Designing a minibinder for phage tail tube protein FII

The target is phage tail tube protein FII, or possibly one domain of it: MNQVPEKLISFRVYEDGNDLLGVADVELPSLEAMTDTVKGAGIAGEVDSPVLGHYESMTVKLNWRTVVKSTVHLAQPKTHNLTLRGANQVYNAGTGEYKVASTKVTLRCIPKTTELGKFDVGTTGDAANEFEVIYINMTIDGKEVLEIDKYNYICKINGKDYLKDVRTALGL

The starting binder is: GPDEMFEEYEEKVEKLLKEGDLVSAFMESYELLDKLAKEAKEKGSERAIELMEEAVEIMKEKLGLSEEGAESTLKDYKKEVQ

In silico complex, binder last:
């Protein structure tokens, strides 16, 4: 790989195609592998062994500059479809040129926590929406690099499908 | 209308490119594409669709978006029109 990111990403956030104005930043999910505890005569203790392709609770958090109508709308107890479109400036060491790599993140989310923030003059708001993520797809420069769908047993990373055998065993 | 949106976009992108701000020019392209897709969907504007294609070409030719990135972007926005 000959490209090195050198500039902070800029982004826009959408719900169902509607721009969510006022989002200051987005905290993307951490991918924490589920583990299974292994015990037995051949082991001197316990080992937490990863269950490949299975992840703990995933969350996304939208931090707002101040509470807005969209902040309250996103608290509705239903599934919300969020899209992020972003851009990084990258340096191509092979050509010596700067270019932009696109990033798209698609999320299916269920509200967890809505922080309405403070009503305090002269400060940026601390309003936030935190969601449980049940689906995430990430595309960088037109190529899918991540897809996780917890309900449909999908885990694809850079084109490799880690749950294909599980889906086959379940008749999916 | 769509032509005025595109002309305003071109002016903004040209200024940002002179300043060396590729990322901001790229984000202006997303804003234009959002507006054009809405225009095409709500009013059936064929001109808006033509200008979406031109905007993606500018992103590719002037902003360094890859061929694969351009194809993906245009596909996504055409889906929003439907």
């Amino acid at each position: 790989m000959n490209q090195v990111p050198e500039k902070l990403i800029s982004f826009r956030v959408y719900e169902d195609g509607n721009d969510l104005l006022g989002v200051a930043d987005v905290e993307l999910p951490s991918l924490e592998a589920m583990t299974d505890t292994v015990k037995g005569a051949g082991i001197a203790g316990e080992v937490d062994s990863p269950v490949l392709g299975h992840y703990e609770s995933m969350t996304v958090k939208l931090n707002w500059r101040t509470v807005v109508k969209s902040t309250v709308h996103l608290a509705q107890p239903k599934t919300h479809n969020l899209t992020l479109r972003g851009a990084n400036q990258v340096y191509n060491a092979g050509t010596g040129e700067y270019k932009v790599a696109s990033t798209k993140v698609t999320l299916r989310c269920i509200p967890k926590t809505t922080e309405l923030g403070k009503f305090d003059v002269g400060t940026t708001g601390d309003a936030a929406n935190e969601f449980e993520v049940i689906y995430i797809n990430m595309t960088i420069d037109g190529k899918e690099v991540l897809e996780i769908d917890k309900y449909n047993y999908i885990c694809k990373i850079n084109g490799k499908d880690y749950l294909k055998d599980v889906r086959t065993a379940l008749g999916l | 209308g769509p032509d005025e949106m595109f002309e305003e976009y071109e002016e903004k992108v040209e200024k940002l490119l002179k300043e060396g701000d590729l990322v901001s020019a790229f984000m202006e392209s997303y804003e234009l594409l959002d507006k054009l897709a809405k225009e095409a969907k709500e009013k059936g504007s064929e001109r808006a669709i033509e200008l979406m294609e031109e905007a993606v070409e500018i992103m590719k030719e002037k902003l360094g978006l890859s061929e694969e990135g351009a194809e993906s972007t245009l596909k996504d926005y055409k889906k929003e029109v439907q």

Every structure here is a model, and each verdict on binding comes from computation rather than measurement.

The first candidate makes the edits L63I and S72Y in the starting binder, our initial baseline. L63, in helix 3, grazes the target's K99 and V100, and S72, in helix 4, grazes its G142. Would the pair be expected to raise or lower binding? Raise it, most likely, and by a lot, so this becomes the baseline. Y72 packs against the target's K104, T139 and G142, while I63 only brushes V100. The binder's G64 gains a backbone hydrogen bond with V100, and its D21 loses a salt bridge to K7. The tyrosine plausibly covers surface that serine cannot reach, though neither edit is tried alone.

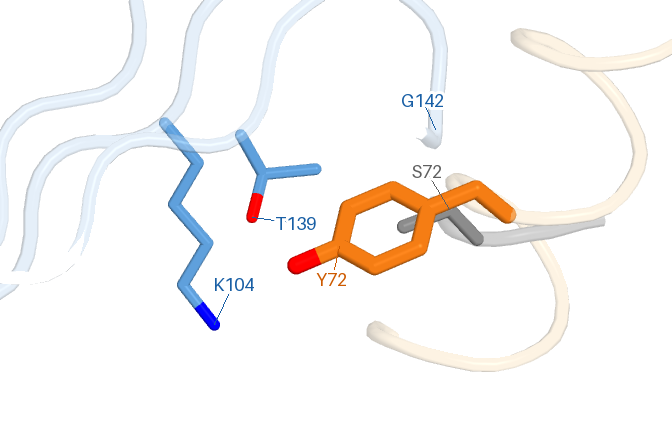
S72Y beside the target's K104, T139 and G142, with the old side chain gray, the new one orange and target residues blue. Each close-up shows one of several predicted models, with close polar atoms joined by dashes; a bond that most other predictions lack is treated as absent in the text.

E31, in helix 2 of the binder, forms a salt bridge with the target's R12. Is E31D a neutral change for binding? Yes, it is predicted to be neutral, and the baseline stays. The shorter aspartate keeps both the charge and the bridge.

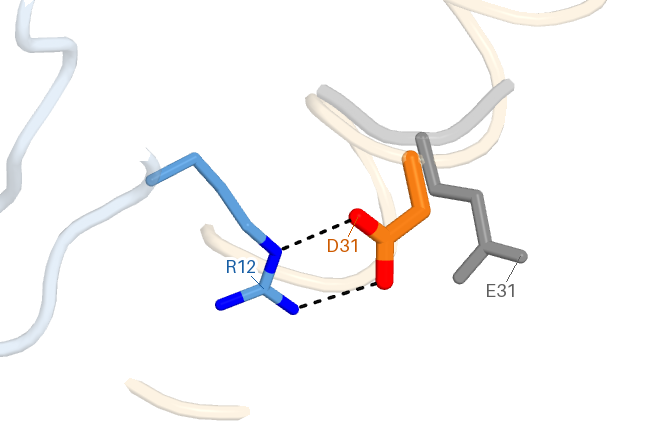
E31D beside the target's R12.

The next candidate combines Y30V in helix 2 with Y77D in helix 4. Both tyrosines lie against the target's R85, and Y30 also packs on G86 and hydrogen-bonds to its backbone. Do these edits impair binding? Yes, predicted binding is badly impaired, and both are dropped. The model cannot place the binder with confidence, so new contacts cannot be read. Removing both rings around R85 may be the cause, but the blame cannot be divided.

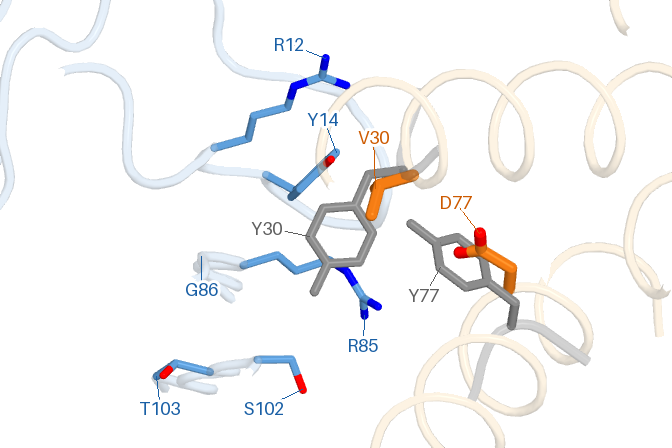
Y30V and Y77D with the target's R12, Y14, R85, G86, S102 and T103.

The binder's E68, in helix 4, lightly touches the target's D141, G142 and K143. Would E68R be a gain or a loss? A predicted gain, and it joins the baseline. R68 hydrogen-bonds to the backbone of D141 and packs against G142 and K143. Arginine's reach and hydrogen-bond donors probably suit this loop, and the edit also removes a negative charge near D141.

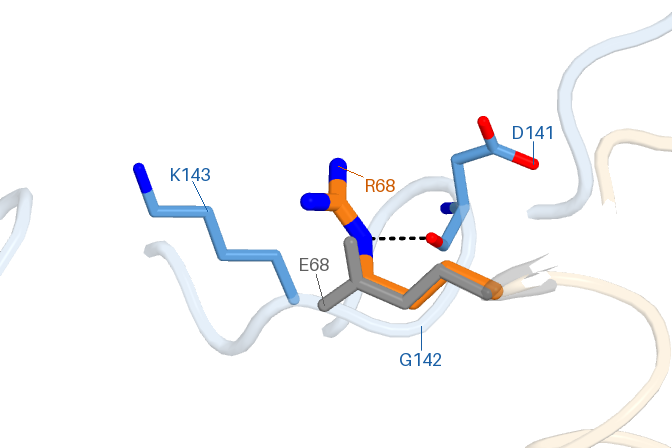
E68R beside the target's D141, G142 and K143.

In helix 2, L22 rests on the target's Q89, Y98 and V100, while Y30 holds R85 and G86. Do L22M and Y30E together affect binding? They do not appear to in the prediction, so the baseline stands. M22 lies against Y98, K99 and V100, and E30 forms a salt bridge with R85 but lacks the bond to G86. Nearby, the binder's E31 takes over from D34 in pairing with R12, D34 leaves Y14, and K38 bonds to the target's G17 backbone. The R85 bridge may compensate for the lost tyrosine, or the two edits may offset each other.

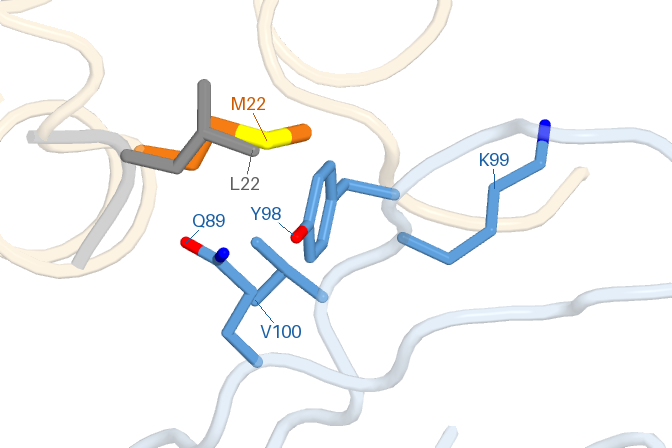
L22M beside the target's Q89, Y98, K99 and V100.

The binder's I63, in helix 3, makes only glancing contact with the target's V100. Does I63D tend to improve or spoil binding? It is predicted to spoil it severely, and is discarded. D63 brushes V100 just as before, so the contacts do not explain the loss. Perhaps a charge is costly in a hydrophobic spot that supports the binder's own fold.

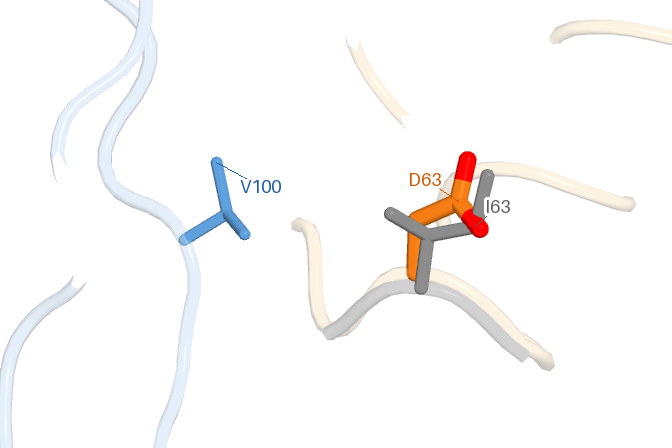
I63D beside the target's V100.

Y77, in helix 4, packs against the target's R85 and hydrogen-bonds to it. Would Y77L be expected to raise or lower binding? Lower it, most likely, and sharply, so tyrosine stays. L77 makes no lasting contact with the target. Helix 2 also rearranges its contacts: L22 leaves the target's V100, M27 leaves S10 and Y30 loses its bond to G86, although E31 and K38 gain polar contacts. Leucine seems to lack the reach and the hydroxyl needed to hold R85.

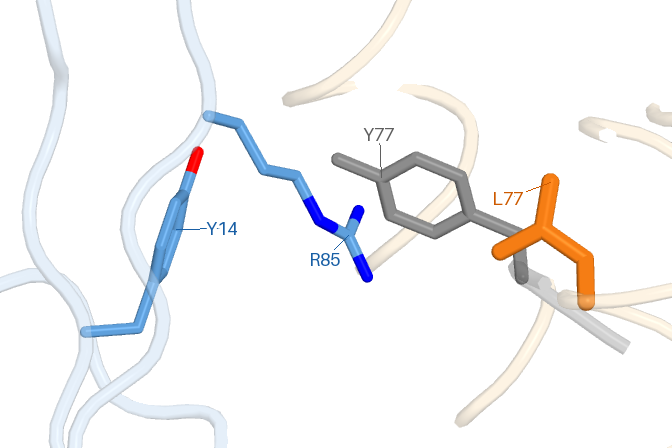
Y77L with the target's Y14 and R85.

The binder's Y30 packs on the target's R85 and G86 and bonds to the G86 backbone. Is Y30F, which removes only the hydroxyl, a neutral change? No, it is predicted to be strongly detrimental, and is not kept. F30 still lies on R85 but loses G86, and the binder's D34 loses a salt bridge to R85. Since glutamate was tolerated here alongside L22M, the position may need a polar group that engages the target more than it needs a ring.

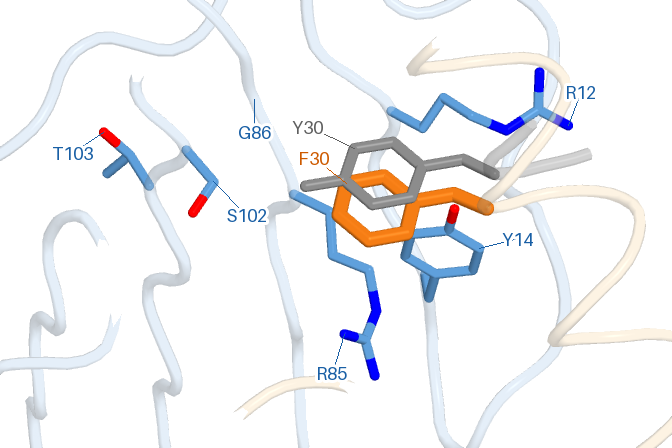
Y30F with the target's R12, Y14, R85, G86, S102 and T103.

Another candidate pairs D34E with R68A. D34, in helix 2, forms salt bridges with the target's R12 and R85 and both packs on and hydrogen-bonds to Y14, though it sits near the like-charged D19. R68 holds the target's D141, G142 and K143. Does this pair impair binding? Yes, modelled binding is impaired, and the baseline is unchanged. E34 keeps the Y14 packing and R85 bridge but loses the hydrogen bond and R12, which pairs with the binder's E31 instead. A68 merely skims D141 and G142. Lost polar contacts at either site could be responsible.

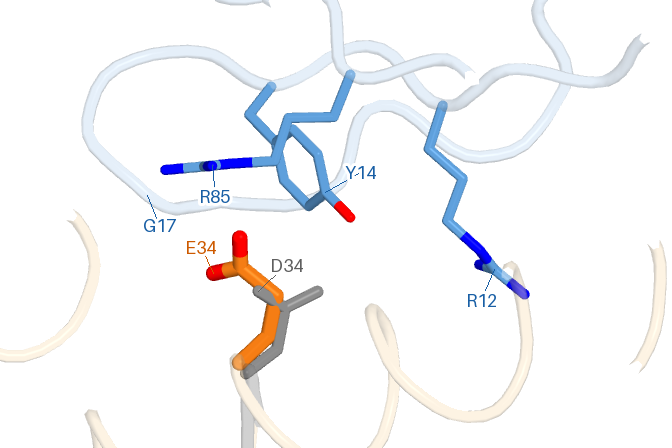
D34E with the target's R12, Y14, G17 and R85.

The binder's L22 nestles against the target's Q89, Y98 and V100. Would L22I be a gain or a loss? A predicted loss, so leucine stays. Of those partners I22 keeps only V100, and the backbone bond between the binder's G64 and V100 disappears. Isoleucine branches close to the backbone and probably cannot extend toward Y98 as leucine and methionine do.

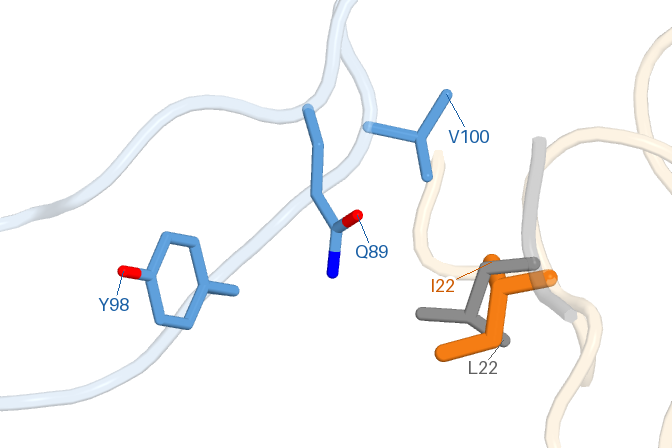
L22I beside the target's Q89, Y98 and V100.

In the current baseline's model, E31 packs against the target's R12. Does E31I affect binding? It does not appear to, computationally, and is not adopted. I31 packs on R12 as well. With aspartate also tolerated, a negative charge here seems optional.

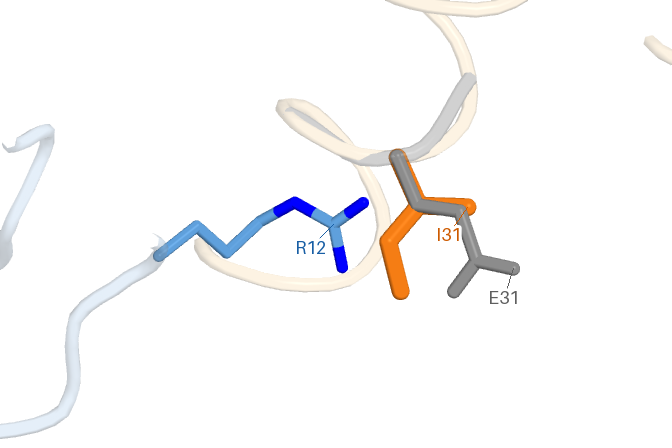
E31I beside the target's R12.

T73, in helix 4 of the binder, just brushes the target's S102. Does T73I tend to improve or spoil binding? It is predicted to improve it, and is carried forward. I73 still only brushes S102, while the binder's V23 gains packing on the target's L8 and D34 loses its bridge to R85. Direct contact explains little, but a larger hydrophobic side chain may help seat the binder's helices.

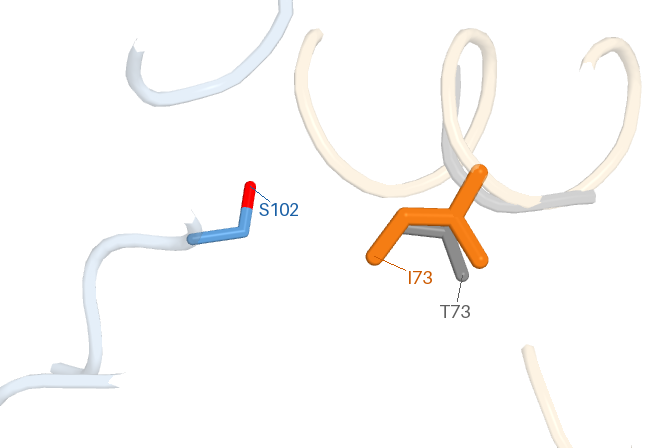
T73I beside the target's S102.

The binder's D34 now pairs with the target's R12, and packs on and hydrogen-bonds to Y14. Would D34R be expected to raise or lower binding? Lower it, most likely, so aspartate remains. R34 keeps only the Y14 packing, and the binder's E31 ends up near the target's like-charged D19. Reversing the charge next to R12 probably hurts, and, like glutamate earlier, the longer side chain misses the Y14 hydrogen bond.

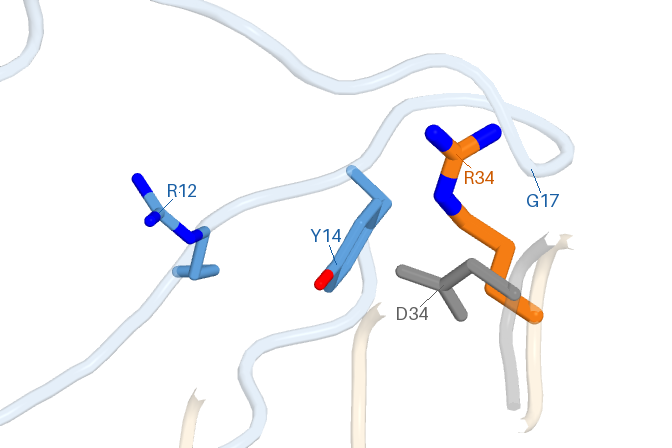
D34R with the target's R12, Y14 and G17.

The binder's I73 has only a light touch on the target's S102. Is I73A a neutral change? No, the predicted loss is large, and isoleucine stays. A73 has no stable target contact, and the binder's V23 leaves L8. D34 regains its R85 bridge but also nears the target's D19. The order of isoleucine, then threonine, then alanine suggests that bulk here supports the interface indirectly.

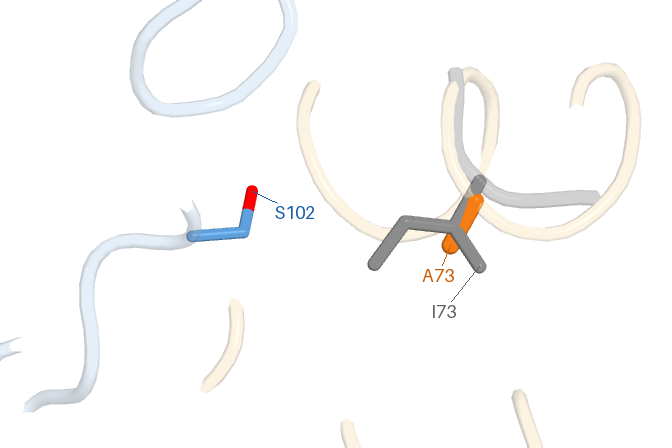
I73A beside the target's S102.

F26, in helix 2, packs against the target's A87, V100 and S102. Does F26M impair binding? No, it improves predicted binding and enters the baseline. M26 keeps A87 and V100 but gives up S102, while the binder's L22 gains K99 and its M27 gains G86 and A87. The slimmer, flexible side chain may let the helix settle closer to the target's strands.

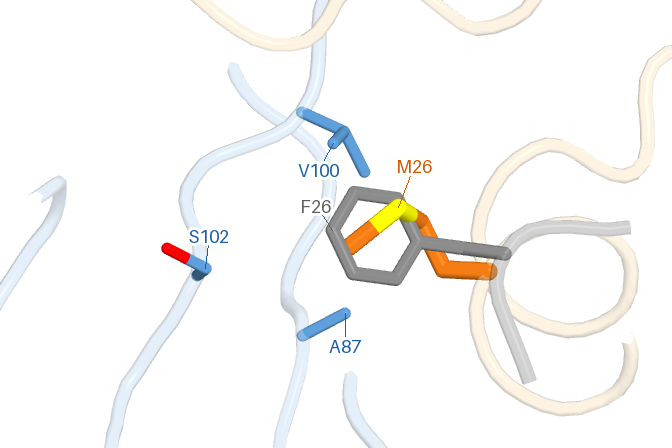
F26M beside the target's A87, V100 and S102.

The binder's E80, in helix 4, forms a salt bridge with the target's R85. Would E80A be a gain or a loss? Neither one, in the prediction, so the baseline holds. A80 has no persistent target contact, and the binder's V23 slips off L8 and I9. The bridge may be dispensable because it lies near the helix end and R85 has other partners.

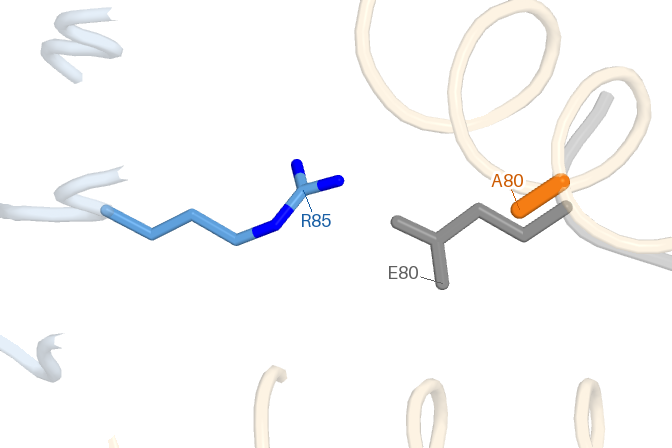
E80A beside the target's R85.

D76, in helix 4 of the binder, forms salt bridges with the target's R85 and K104 and packs against K104. Does D76N affect binding? It seems to: predicted binding weakens greatly, and the edit is rejected. N76 still packs on K104 and hydrogen-bonds to it, but the salt bridges vanish and the binder's V23 leaves I9. As the two side chains are nearly the same shape, charge is the likely difference.

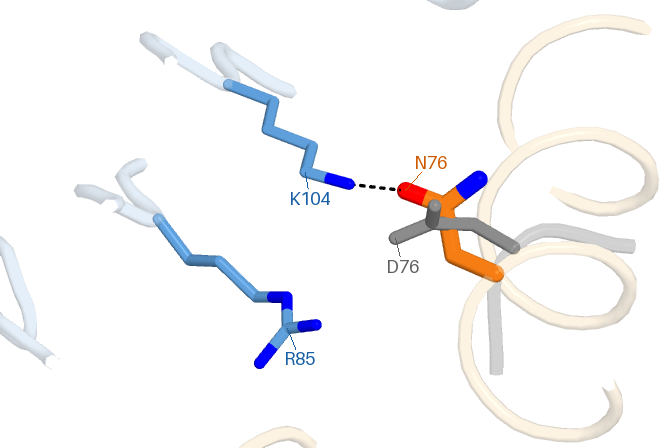
D76N beside the target's R85 and K104.

The best design carries F26M, L63I, E68R, S72Y and T73I. It is predicted to bind far better than the start, and its interface is modelled with confidence. Its sequence is: GPDEMFEEYEEKVEKLLKEGDLVSAMMESYELLDKLAKEAKEKGSERAIELMEEAVEIMKEKIGLSERGAEYILKDYKKEVQ

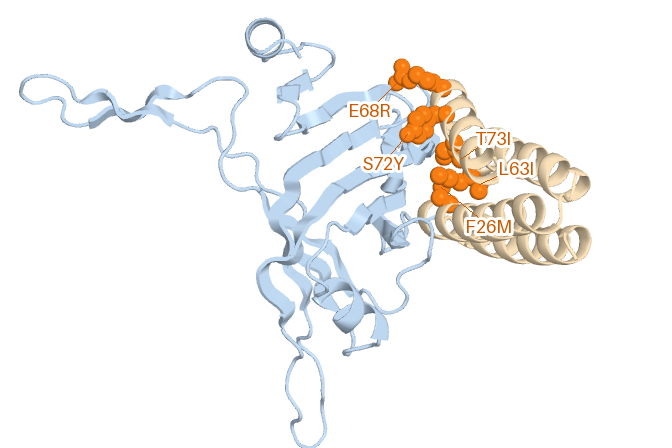
The final complex, with the target pale blue, the binder pale orange and side chains that differ from the start as orange spheres.

The predictions favor a binder that surrounds the target's R85 with Y30, Y77 and a negatively charged D76, which also pairs with K104. Avoid removing the charge at 76 or replacing these tyrosines with purely nonpolar residues. Aspartate is favored at binder position 34, facing the target's R12 and Y14, whereas positions 31 and 80 tolerate losing their charge.

Against the target's strands around A87, Y98 and V100, the models prefer leucine to isoleucine at binder position 22 and methionine to phenylalanine at 26. Near the target's D141 loop they favor arginine at 68 and probably tyrosine at 72. Binder positions 63 and 73 hardly touch the target, yet both do best with bulky hydrophobic side chains, so avoid aspartate at 63 and alanine at 73.